Scientist: The target is a lipocalin-like domain-containing protein from Paenibacillus, possibly just one domain of it: MKQLQKEVFGIWRHSYEEDDEDITVFRPAGYSFAPSRGRDRLEIKPDGTFERSVPARGDGLDTISGEWKLEENNQIKFNYDSKGSSPQKVEITECSDDILKVRKV

The starting binder is an antibody Fv: VH: EVQLLESGGGLVQPGGSLRLSCAASGFSVSKNHMSWVRQAPGKGLEWVSAIYFVSSDTYYADSVKGRFTISRDNSKNTLYLQMNSLRAEDTAVYYCAKGVVYFDYWGQGTLVTVSS VL: DIQMTQSPSSLSASVGDRVTITCRASQSVSDLLNWYQQKPGKAPKLLIYAVDYLQSGVPSRFSGSGSGTDFTLTISSLQPEDFATYYCQQFSYNRIITFGQGTKVEIK

Modelled complex:
């Protein structure tokens, strides 16, 4: 059975240029990105919590936090700590210290 | 400063019930996963139950499933463990712990003794 | 079910010795493997989480390593205050949380 790797923990930024079909690609916070107005930020913490920041209207970021749950088949379920937000489940298809690839399930 | 203070332990007969409380300070139970972990005299650690803070989903070790119920009162910043149908093998020090993946803060424990 | 077996069950060592405690899982586990120290009459204290992350306030002589089924806690130079029982703990996708049986470290 595929197991969660500790490299998943940390700050990830959406590398939308590398997205392919149903695969969303993230790179570490220190990755040399092309200029953009902003990139989604996902922080997965080893205590079972996470934060997600998305570009807001204007120059700021909207930050949402919550809990993550480990699921079978190298999947993570994100439950947002915000009323009305639906849980999001992803499969980790690739994880190293340099890249995180996920598929929405 | 994070503190966890368990209370409600004591002597109870087999088949009896007991409710443990854990008063938390220095963090909010509404924003953190919480667990109960127990240790029988002279034995190792055994996880008992957990509650997830967003979903409020609860989980139990097989040894207590159906008999124990974890809950919380966010307005009192307090975690509870309702223990029913107690057995001799439930005799242990019960620790309140912050977390589910790892436990970074622990109370000092409360002793539950189940004896005829 | 995943069982965690620690080795040795107990050991005696001198101040200054390098001490190694192993934790073996009955099947491969995630990198959600943690280590705790417990002194008699006290609550456990987190030392290391996620294999090798050192908890704040824990001396740097403590370190962790491993993956899959085999994990190790190392004390590089044993100190008198390190006399304690040590536990490993894993977390799995079934929300099952399992501790090893413990390793008692005694100072010669």
């Amino acid at each position: 059975m595929k197991q969660l790797q500790k490299e998943v923990f940390g700050i990830w930024r959406h590398s939308y240029e590398e997205d392919d079909e149903d695969i969303t690609v993230f790179r570490p916070a220190g990755y040399s990105f092309a200029p953009s107005r902003g990139r989604d930020r996902l922080e997965i913490k080893p205590d079972g919590t996470f934060e997600r920041s998305v570009p807001a209207r204007g120059d700021g970021l909207d930050t949402i936090s919550g809990e993550w749950k480990l699921e079978e088949n190298n999947q993570i379920k994100f439950n947002y700590d915000s009323k009305g937000s639906s849980p999001q489940k992803v499969e980790i298809t690739e994880c190293s210290d340099d890249i995180l690839k996920v598929r929405k399930v | 400063e994070v503190q966890l203070l368990e209370s409600g332990g004591g002597l109870v007969q087999p088949g009896g019930s007991l409710r443990l409380s854990c008063a938390a300070s220095g963090f909010s139970v509404s924003k953190n996963h919480m667990s109960w972990v127990r240790q029988a005299p002279g034995k190792g650690l055994e996880w008992v139950s957990a509650i997830y803070f967003v979903s409020s989903d609860t989980y139990y070790a097989d040894s207590v499933k159906g008999r124990f119920t974890i809950s919380r009162d966010n307005s009192k910043n307090t975690l509870y463990l309702q223990m029913n149908s107690l057995r001799a093998e439930d005799t242990a020090v019960y620790y309140c712990a912050k977390g589910v993946v790892y436990f970074d803060y622990w109370g000092q424990g409360t002793l539950v003794t189940v004896s005829s | 079910d995943i069982q965690m077996t620690q080795s040795p069950s107990s050991l005696s060592a001198s101040v200054g010795d390098r001490v190694t405690i192993t934790c073996r899982a009955s099947q491969s586990v995630s990198d959600l493997l943690n280590w705790y120290q417990q002194k008699p009459g006290k609550a456990p204290k987190l030392l290391i989480y996620a294999v090798d992350y050192l908890q704040s306030g824990v001396p740097s002589r403590f370190s962790g390593s491993g993956s899959g089924t085999d994990f190790t806690l190392t004390i590089s130079s044993l100190q008198p205050e390190d006399f304690a029982t040590y536990y490993c703990q894993q977390f799995s996708y079934n929300r099952i949380i399992t501790f090893g049986q413990g390793t008692k470290v005694e100072i010669k």

Numbering runs sequentially along each chain. H: and L: mark the binder's heavy and light chains, and unprefixed residues are the target's. How does the Fv sit?

Colleague: All structures and outcomes here are computed rather than measured, so real binding may differ. CDR-H2 lies along the target strand carrying E67 and K69, with H:K31 reaching D81 nearby. CDR-H3 meets the loop at P46 and D47. CDR-L1 follows Q3 through K6, and CDR-L3 rests near L70 to E72. Each candidate is compared with the baseline, the best design so far.

Scientist: What happens with H:F53->P + H:D57->S + L:D31->Y + L:R95->G?

Colleague: It ranks far worse, and the model cannot place it reliably. In the baseline, H:F53 lies against T49, G66 and E67, H:D57 forms a salt bridge with K69, L:D31 hydrogen-bonds to the backbone of L4 and K6, and L:R95 pairs with E71. With all of these changed together, no single substitution can be blamed.

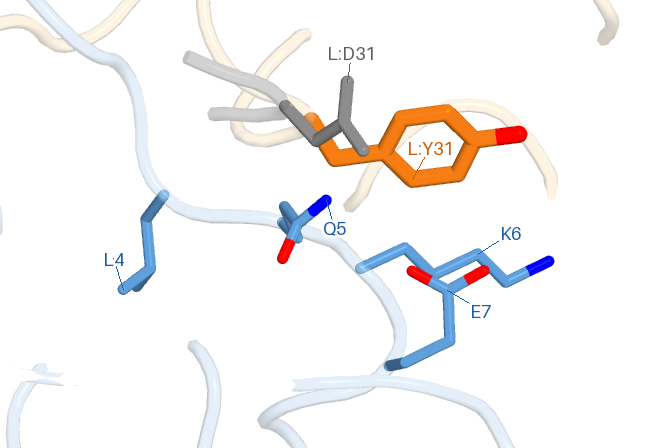
L:D31->Y beside L4, Q5, K6 and E7, with the old side chain gray, the new one orange and target residues blue. Only one of the repeated predictions is pictured each time, with dashes for its possible hydrogen bonds; the text follows the consensus of the predictions, so the two can differ.

Scientist: And H:Y52->R, in CDR-H2?

Colleague: The calculation strongly disfavors it and yields no dependable pose. The tyrosine rests against E67 and K69. Arginine might complement the glutamate, but it also brings positive charge toward the lysine and gives up the aromatic ring.

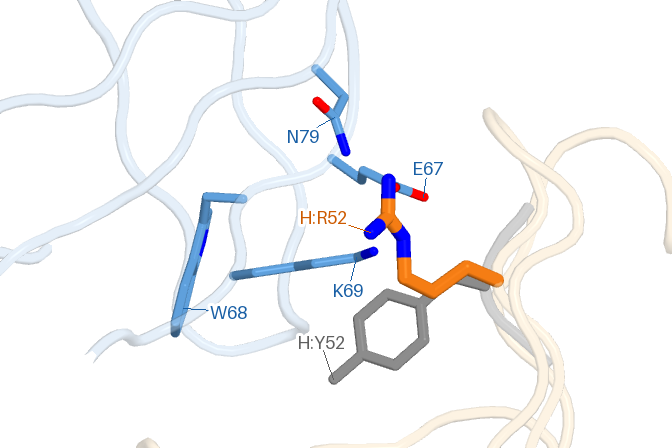
H:Y52->R overlaid on the baseline pose, near E67, W68, K69 and N79.

Scientist: What about H:Y52->G?

Colleague: That is far inferior by the score. Glycine only grazes E67 and leaves K69 uncovered. H:H33 also loses its contact with E67 and its hydrogen bond to G48, while H:V54 loses its backbone bond to E67. Since both replacements fare badly, I infer that the ring supports its neighbors as well as covering the strand.

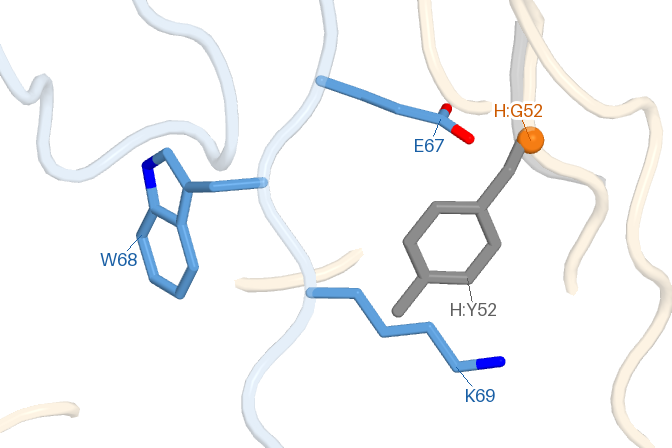
H:Y52->G with E67, W68 and K69.

Scientist: How does H:V101->I do in CDR-H3?

Colleague: It ranks better and becomes the baseline. Valine lies against D47, whereas the slightly longer isoleucine meets W68. A tryptophan is plausibly a more suitable partner for a hydrocarbon side chain than a charged aspartate is.

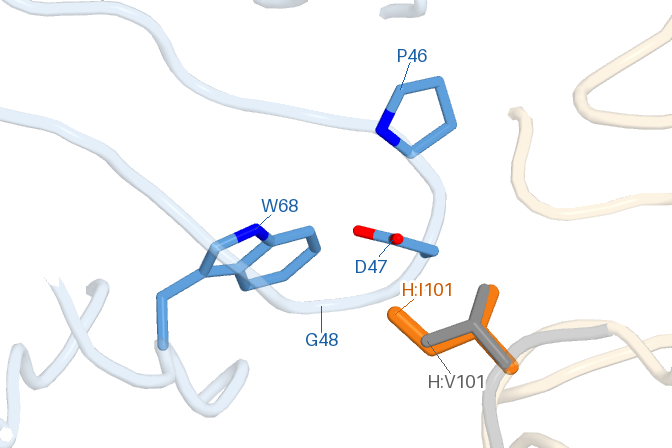
H:V101->I among P46, D47, G48 and W68.

Scientist: Back in CDR-H2, what does H:D57->Y do?

Colleague: It is predicted to destabilize the complex greatly, and the docking becomes uncertain. Tyrosine cannot reproduce the aspartate's salt bridge with K69. The earlier candidate with serine here also ranks far worse, which fits a need for negative charge, though that one carries other changes.

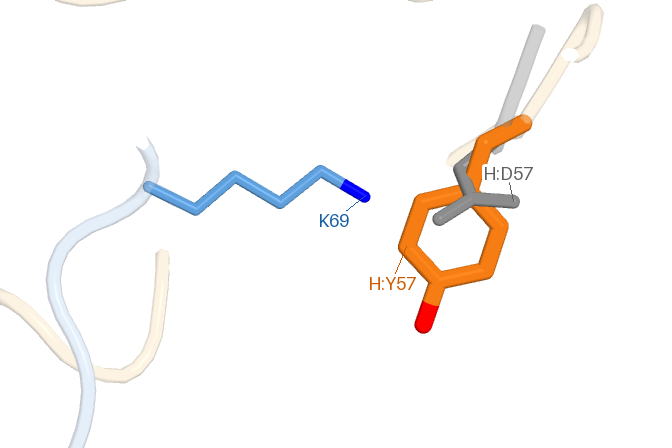
H:D57->Y superimposed on the baseline pose, beside K69.

Scientist: And L:I97->T, in CDR-L3?

Colleague: The ranking is about the same, so isoleucine stays. Neither residue touches the target consistently, which may be why the added polarity matters little.

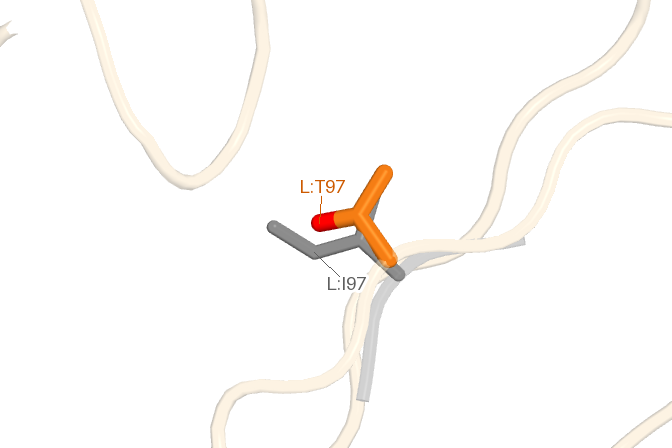
L:I97->T, with no target residue near enough to draw.

Scientist: What comes of H:H33->K, in CDR-H1?

Colleague: It is less likely to bind, by the model. Lysine keeps the histidine's contacts with G48 and E67, including the bond to the G48 backbone, and adds a hydrogen bond to the W68 backbone. However, H:K31 loses its salt bridge with D81. That loss may outweigh the local gain.

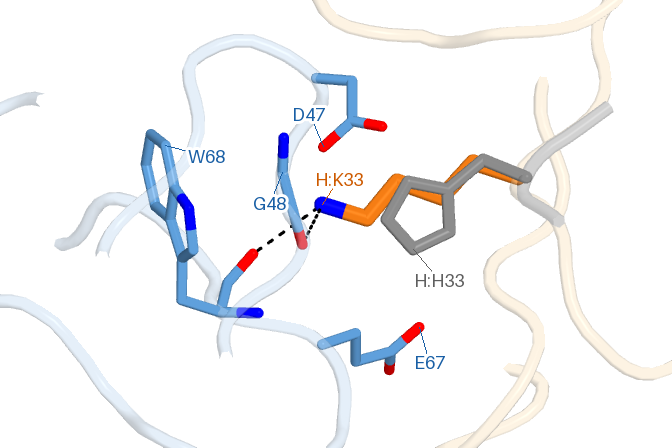
H:H33->K with D47, G48, E67 and W68.

Scientist: How about L:L32->I, in CDR-L1?

Colleague: This candidate ranks worse. Leucine touches both L4 and F9 in the baseline, but isoleucine keeps only L4. The two are equal in size, so branching closer to the backbone probably fits this hydrophobic patch less well.

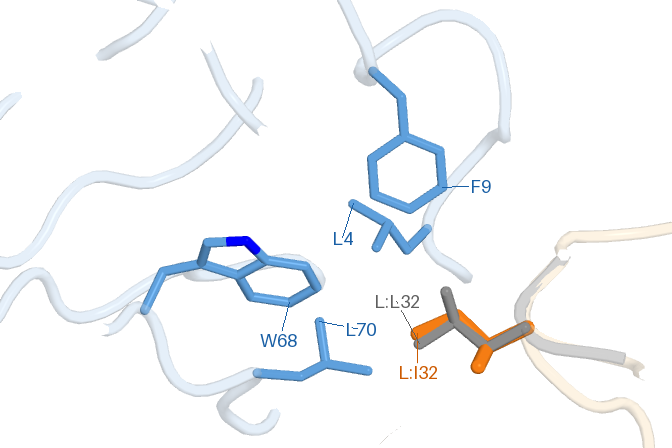
L:L32->I near L4, F9, W68 and L70.

Scientist: What does L:R95->Q do in CDR-L3?

Colleague: The calculation favors it, so it joins H:V101->I in the baseline. The contacts don't explain why. Although the arginine pairs with E71 in the starting design, neither it nor glutamine engages the target steadily in this comparison, and H:F53 even loses some contact with E67. Removing positive charge from the vicinity of K69 might help, but that is a guess.

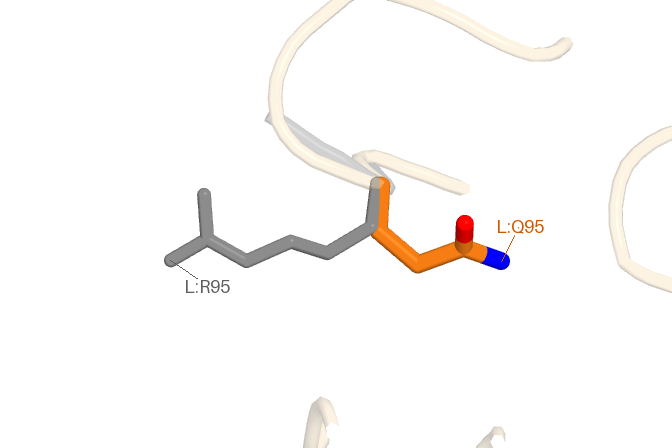
L:R95->Q, with no target residue within drawing range.

Scientist: And L:S30->N, in CDR-L1?

Colleague: It makes no appreciable difference to the ranking, and serine is retained. Asparagine still rests on L4 and bonds to its backbone, but drops the serine's hydrogen bonds to Q3. Those appear dispensable here.

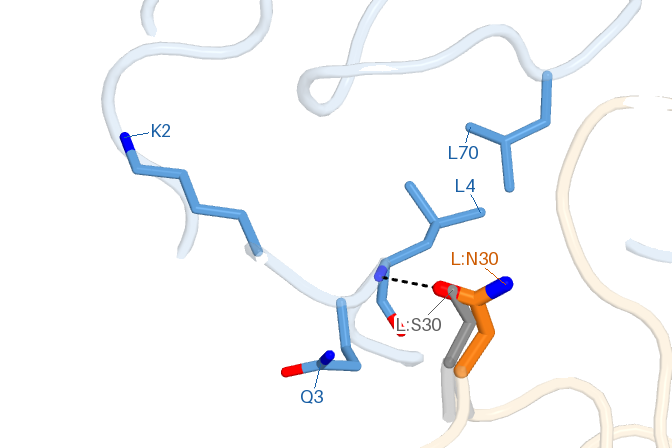
L:S30->N beside K2, Q3, L4 and L70.

Scientist: What about L:D52->T, in CDR-L2?

Colleague: It comes out about level with the baseline, which stays. Threonine remains against K6 but cannot form the aspartate's salt bridge. This charge pair seems to contribute little, perhaps because water competes for it.

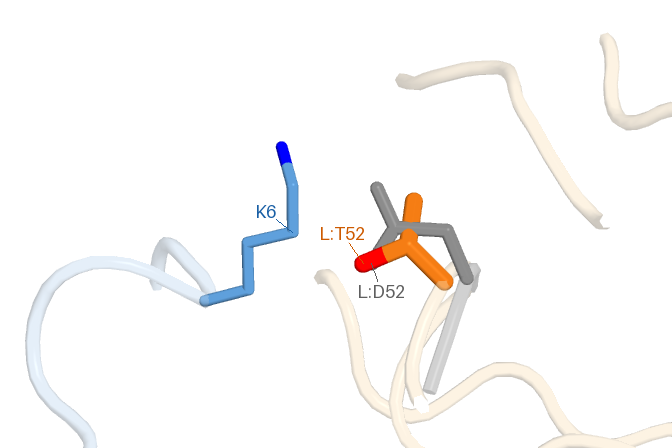
L:D52->T next to K6.

Scientist: How does H:V54->Y + H:Y102->K + L:S30->A + L:D31->M fare?

Colleague: By the score, it is far inferior. H:Y54 gains a hydrogen bond to the Y80 backbone but leaves G66, and H:K102 still lies against P46 and D47. L:A30 loses the serine's hydrogen bonds, while L:M31 keeps the backbone pairing with L4 but not the bond to K6.

Elsewhere, H:S55 stops bonding to K69, L:S28 stops bonding to Q3, and H:D57 comes near the like-charged E67. New contacts from L:Y53 and L:Q95 apparently don't compensate. Both ends of the interface are disturbed, so the cause cannot be isolated.

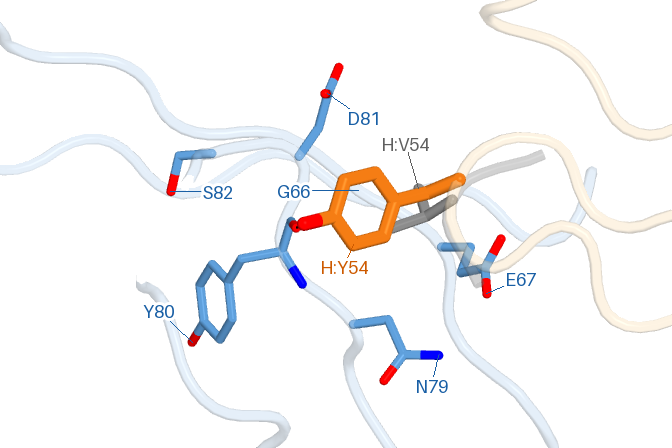
H:V54->Y with G66, E67, N79, Y80, D81 and S82.

Scientist: And L:V29->I + L:L33->F + L:F91->H + L:I97->A?

Colleague: Together they are predicted to stabilize the complex, and all are carried forward. Their direct contacts are sparse. Position L:29 skims Q3 before and after, positions L:33 and L:97 make no lasting contact, and L:H91 touches L70 less than phenylalanine does.

Around them, L:L32 gains W68 and L70, and L:Y53 settles against K6. Meanwhile L:S30 loses some hydrogen bonding, and H:D57 loses packing against K69 while keeping the salt bridge. The group may reseat the light-chain loops, but no member can be credited alone.

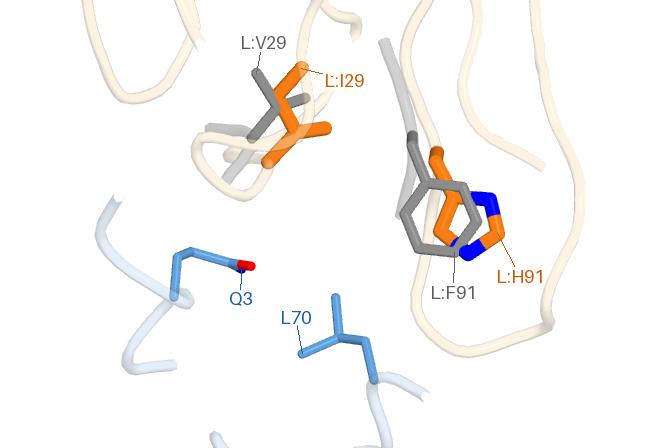
L:F91->H and L:V29->I with Q3 and L70.

Scientist: What happens with H:Y52->V + H:V54->L + L:S28->R + L:S30->T?

Colleague: It is much less likely to bind, by the model, and no trustworthy arrangement emerges. The substitutions replace the ring over E67 and K69, the valine touching G66, E67, N79 and D81, and the serines whose backbones bond to Q3. Losing H:Y52 is a plausible cause given the single substitutions there, but the others may contribute.

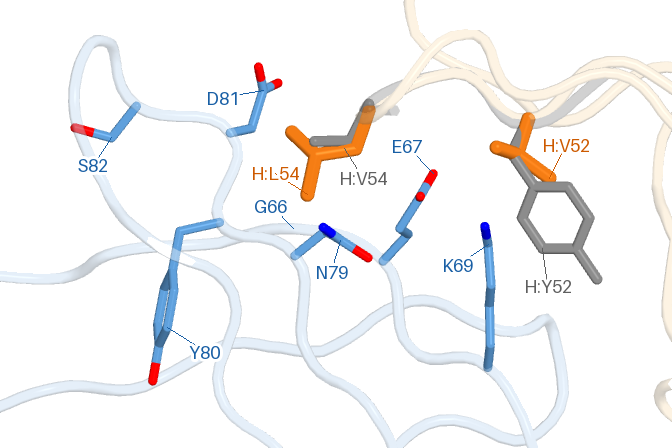
H:V54->L and H:Y52->V laid onto the baseline pose, near G66, E67, K69 and N79 to S82.

Scientist: How about H:I101->M + L:S28->H + L:Y93->F + L:Q95->D?

Colleague: The calculation has no real preference, so the baseline holds. H:M101 keeps W68 and extends to P46, D47 and G48. L:H28 preserves the backbone bond to Q3, and L:F93 covers L70 to E72 as tyrosine does. In this baseline L:Q95 touches K69 and bonds to the L70 backbone, and aspartate loses both interactions. Gains and losses may cancel.

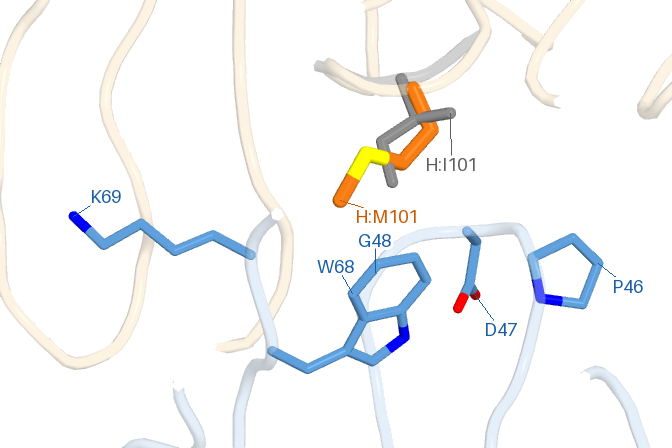
H:I101->M among P46, D47, G48, W68 and K69.

Scientist: And H:Y52->D + H:V54->N + H:Y102->K + L:I29->Y?

Colleague: That ranks far worse, without a credible pose. It puts polar residues where H:Y52 and H:V54 cover the E67 strand, removes the ring against P46 and D47, and adds bulk where L:I29 skims Q3. Aspartate might also repel E67, though the effects cannot be separated.

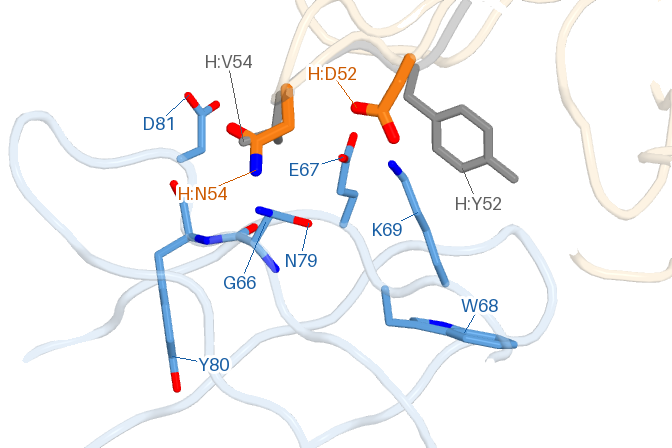
H:V54->N and H:Y52->D overlaid on the baseline pose, near G66 to K69 and N79 to D81.

Scientist: Which design is best overall?

Colleague: The one carrying H:V101->I + L:R95->Q + L:V29->I + L:L33->F + L:F91->H + L:I97->A. It ranks far better than the start, and its interface is predicted with confidence: VH: EVQLLESGGGLVQPGGSLRLSCAASGFSVSKNHMSWVRQAPGKGLEWVSAIYFVSSDTYYADSVKGRFTISRDNSKNTLYLQMNSLRAEDTAVYYCAKGVIYFDYWGQGTLVTVSS VL: DIQMTQSPSSLSASVGDRVTITCRASQSISDLFNWYQQKPGKAPKLLIYAVDYLQSGVPSRFSGSGSGTDFTLTISSLQPEDFATYYCQQHSYNQIATFGQGTKVEIK

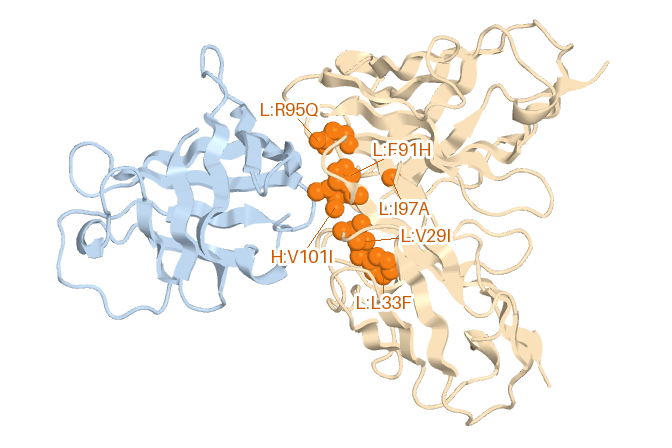
The whole final complex, with the target pale blue, the binder pale orange and side chains that differ from the start as orange spheres.

Scientist: So what does this target want from a binder?

Colleague: The predictions favor an intact CDR-H2 along the E67 strand, with tyrosine at H:52, aspartate at H:57 facing K69, and backbone hydrogen bonds from H:53 to H:55. Histidine is preferred to lysine at H:33. The hydrophobic surface of L4, F9, W68 and L70 suits leucine at L:32, with isoleucine at H:101 reaching W68. At L:95, neutral glutamine is favored over arginine.

There appears to be more freedom at L:30, L:52 and L:97, and residues with little direct contact are worth varying. The predictions argue against removing the H:52 ring or the H:57 charge, and against isoleucine at L:32. Changes at H:54 also merit caution, although they appear only in combinations.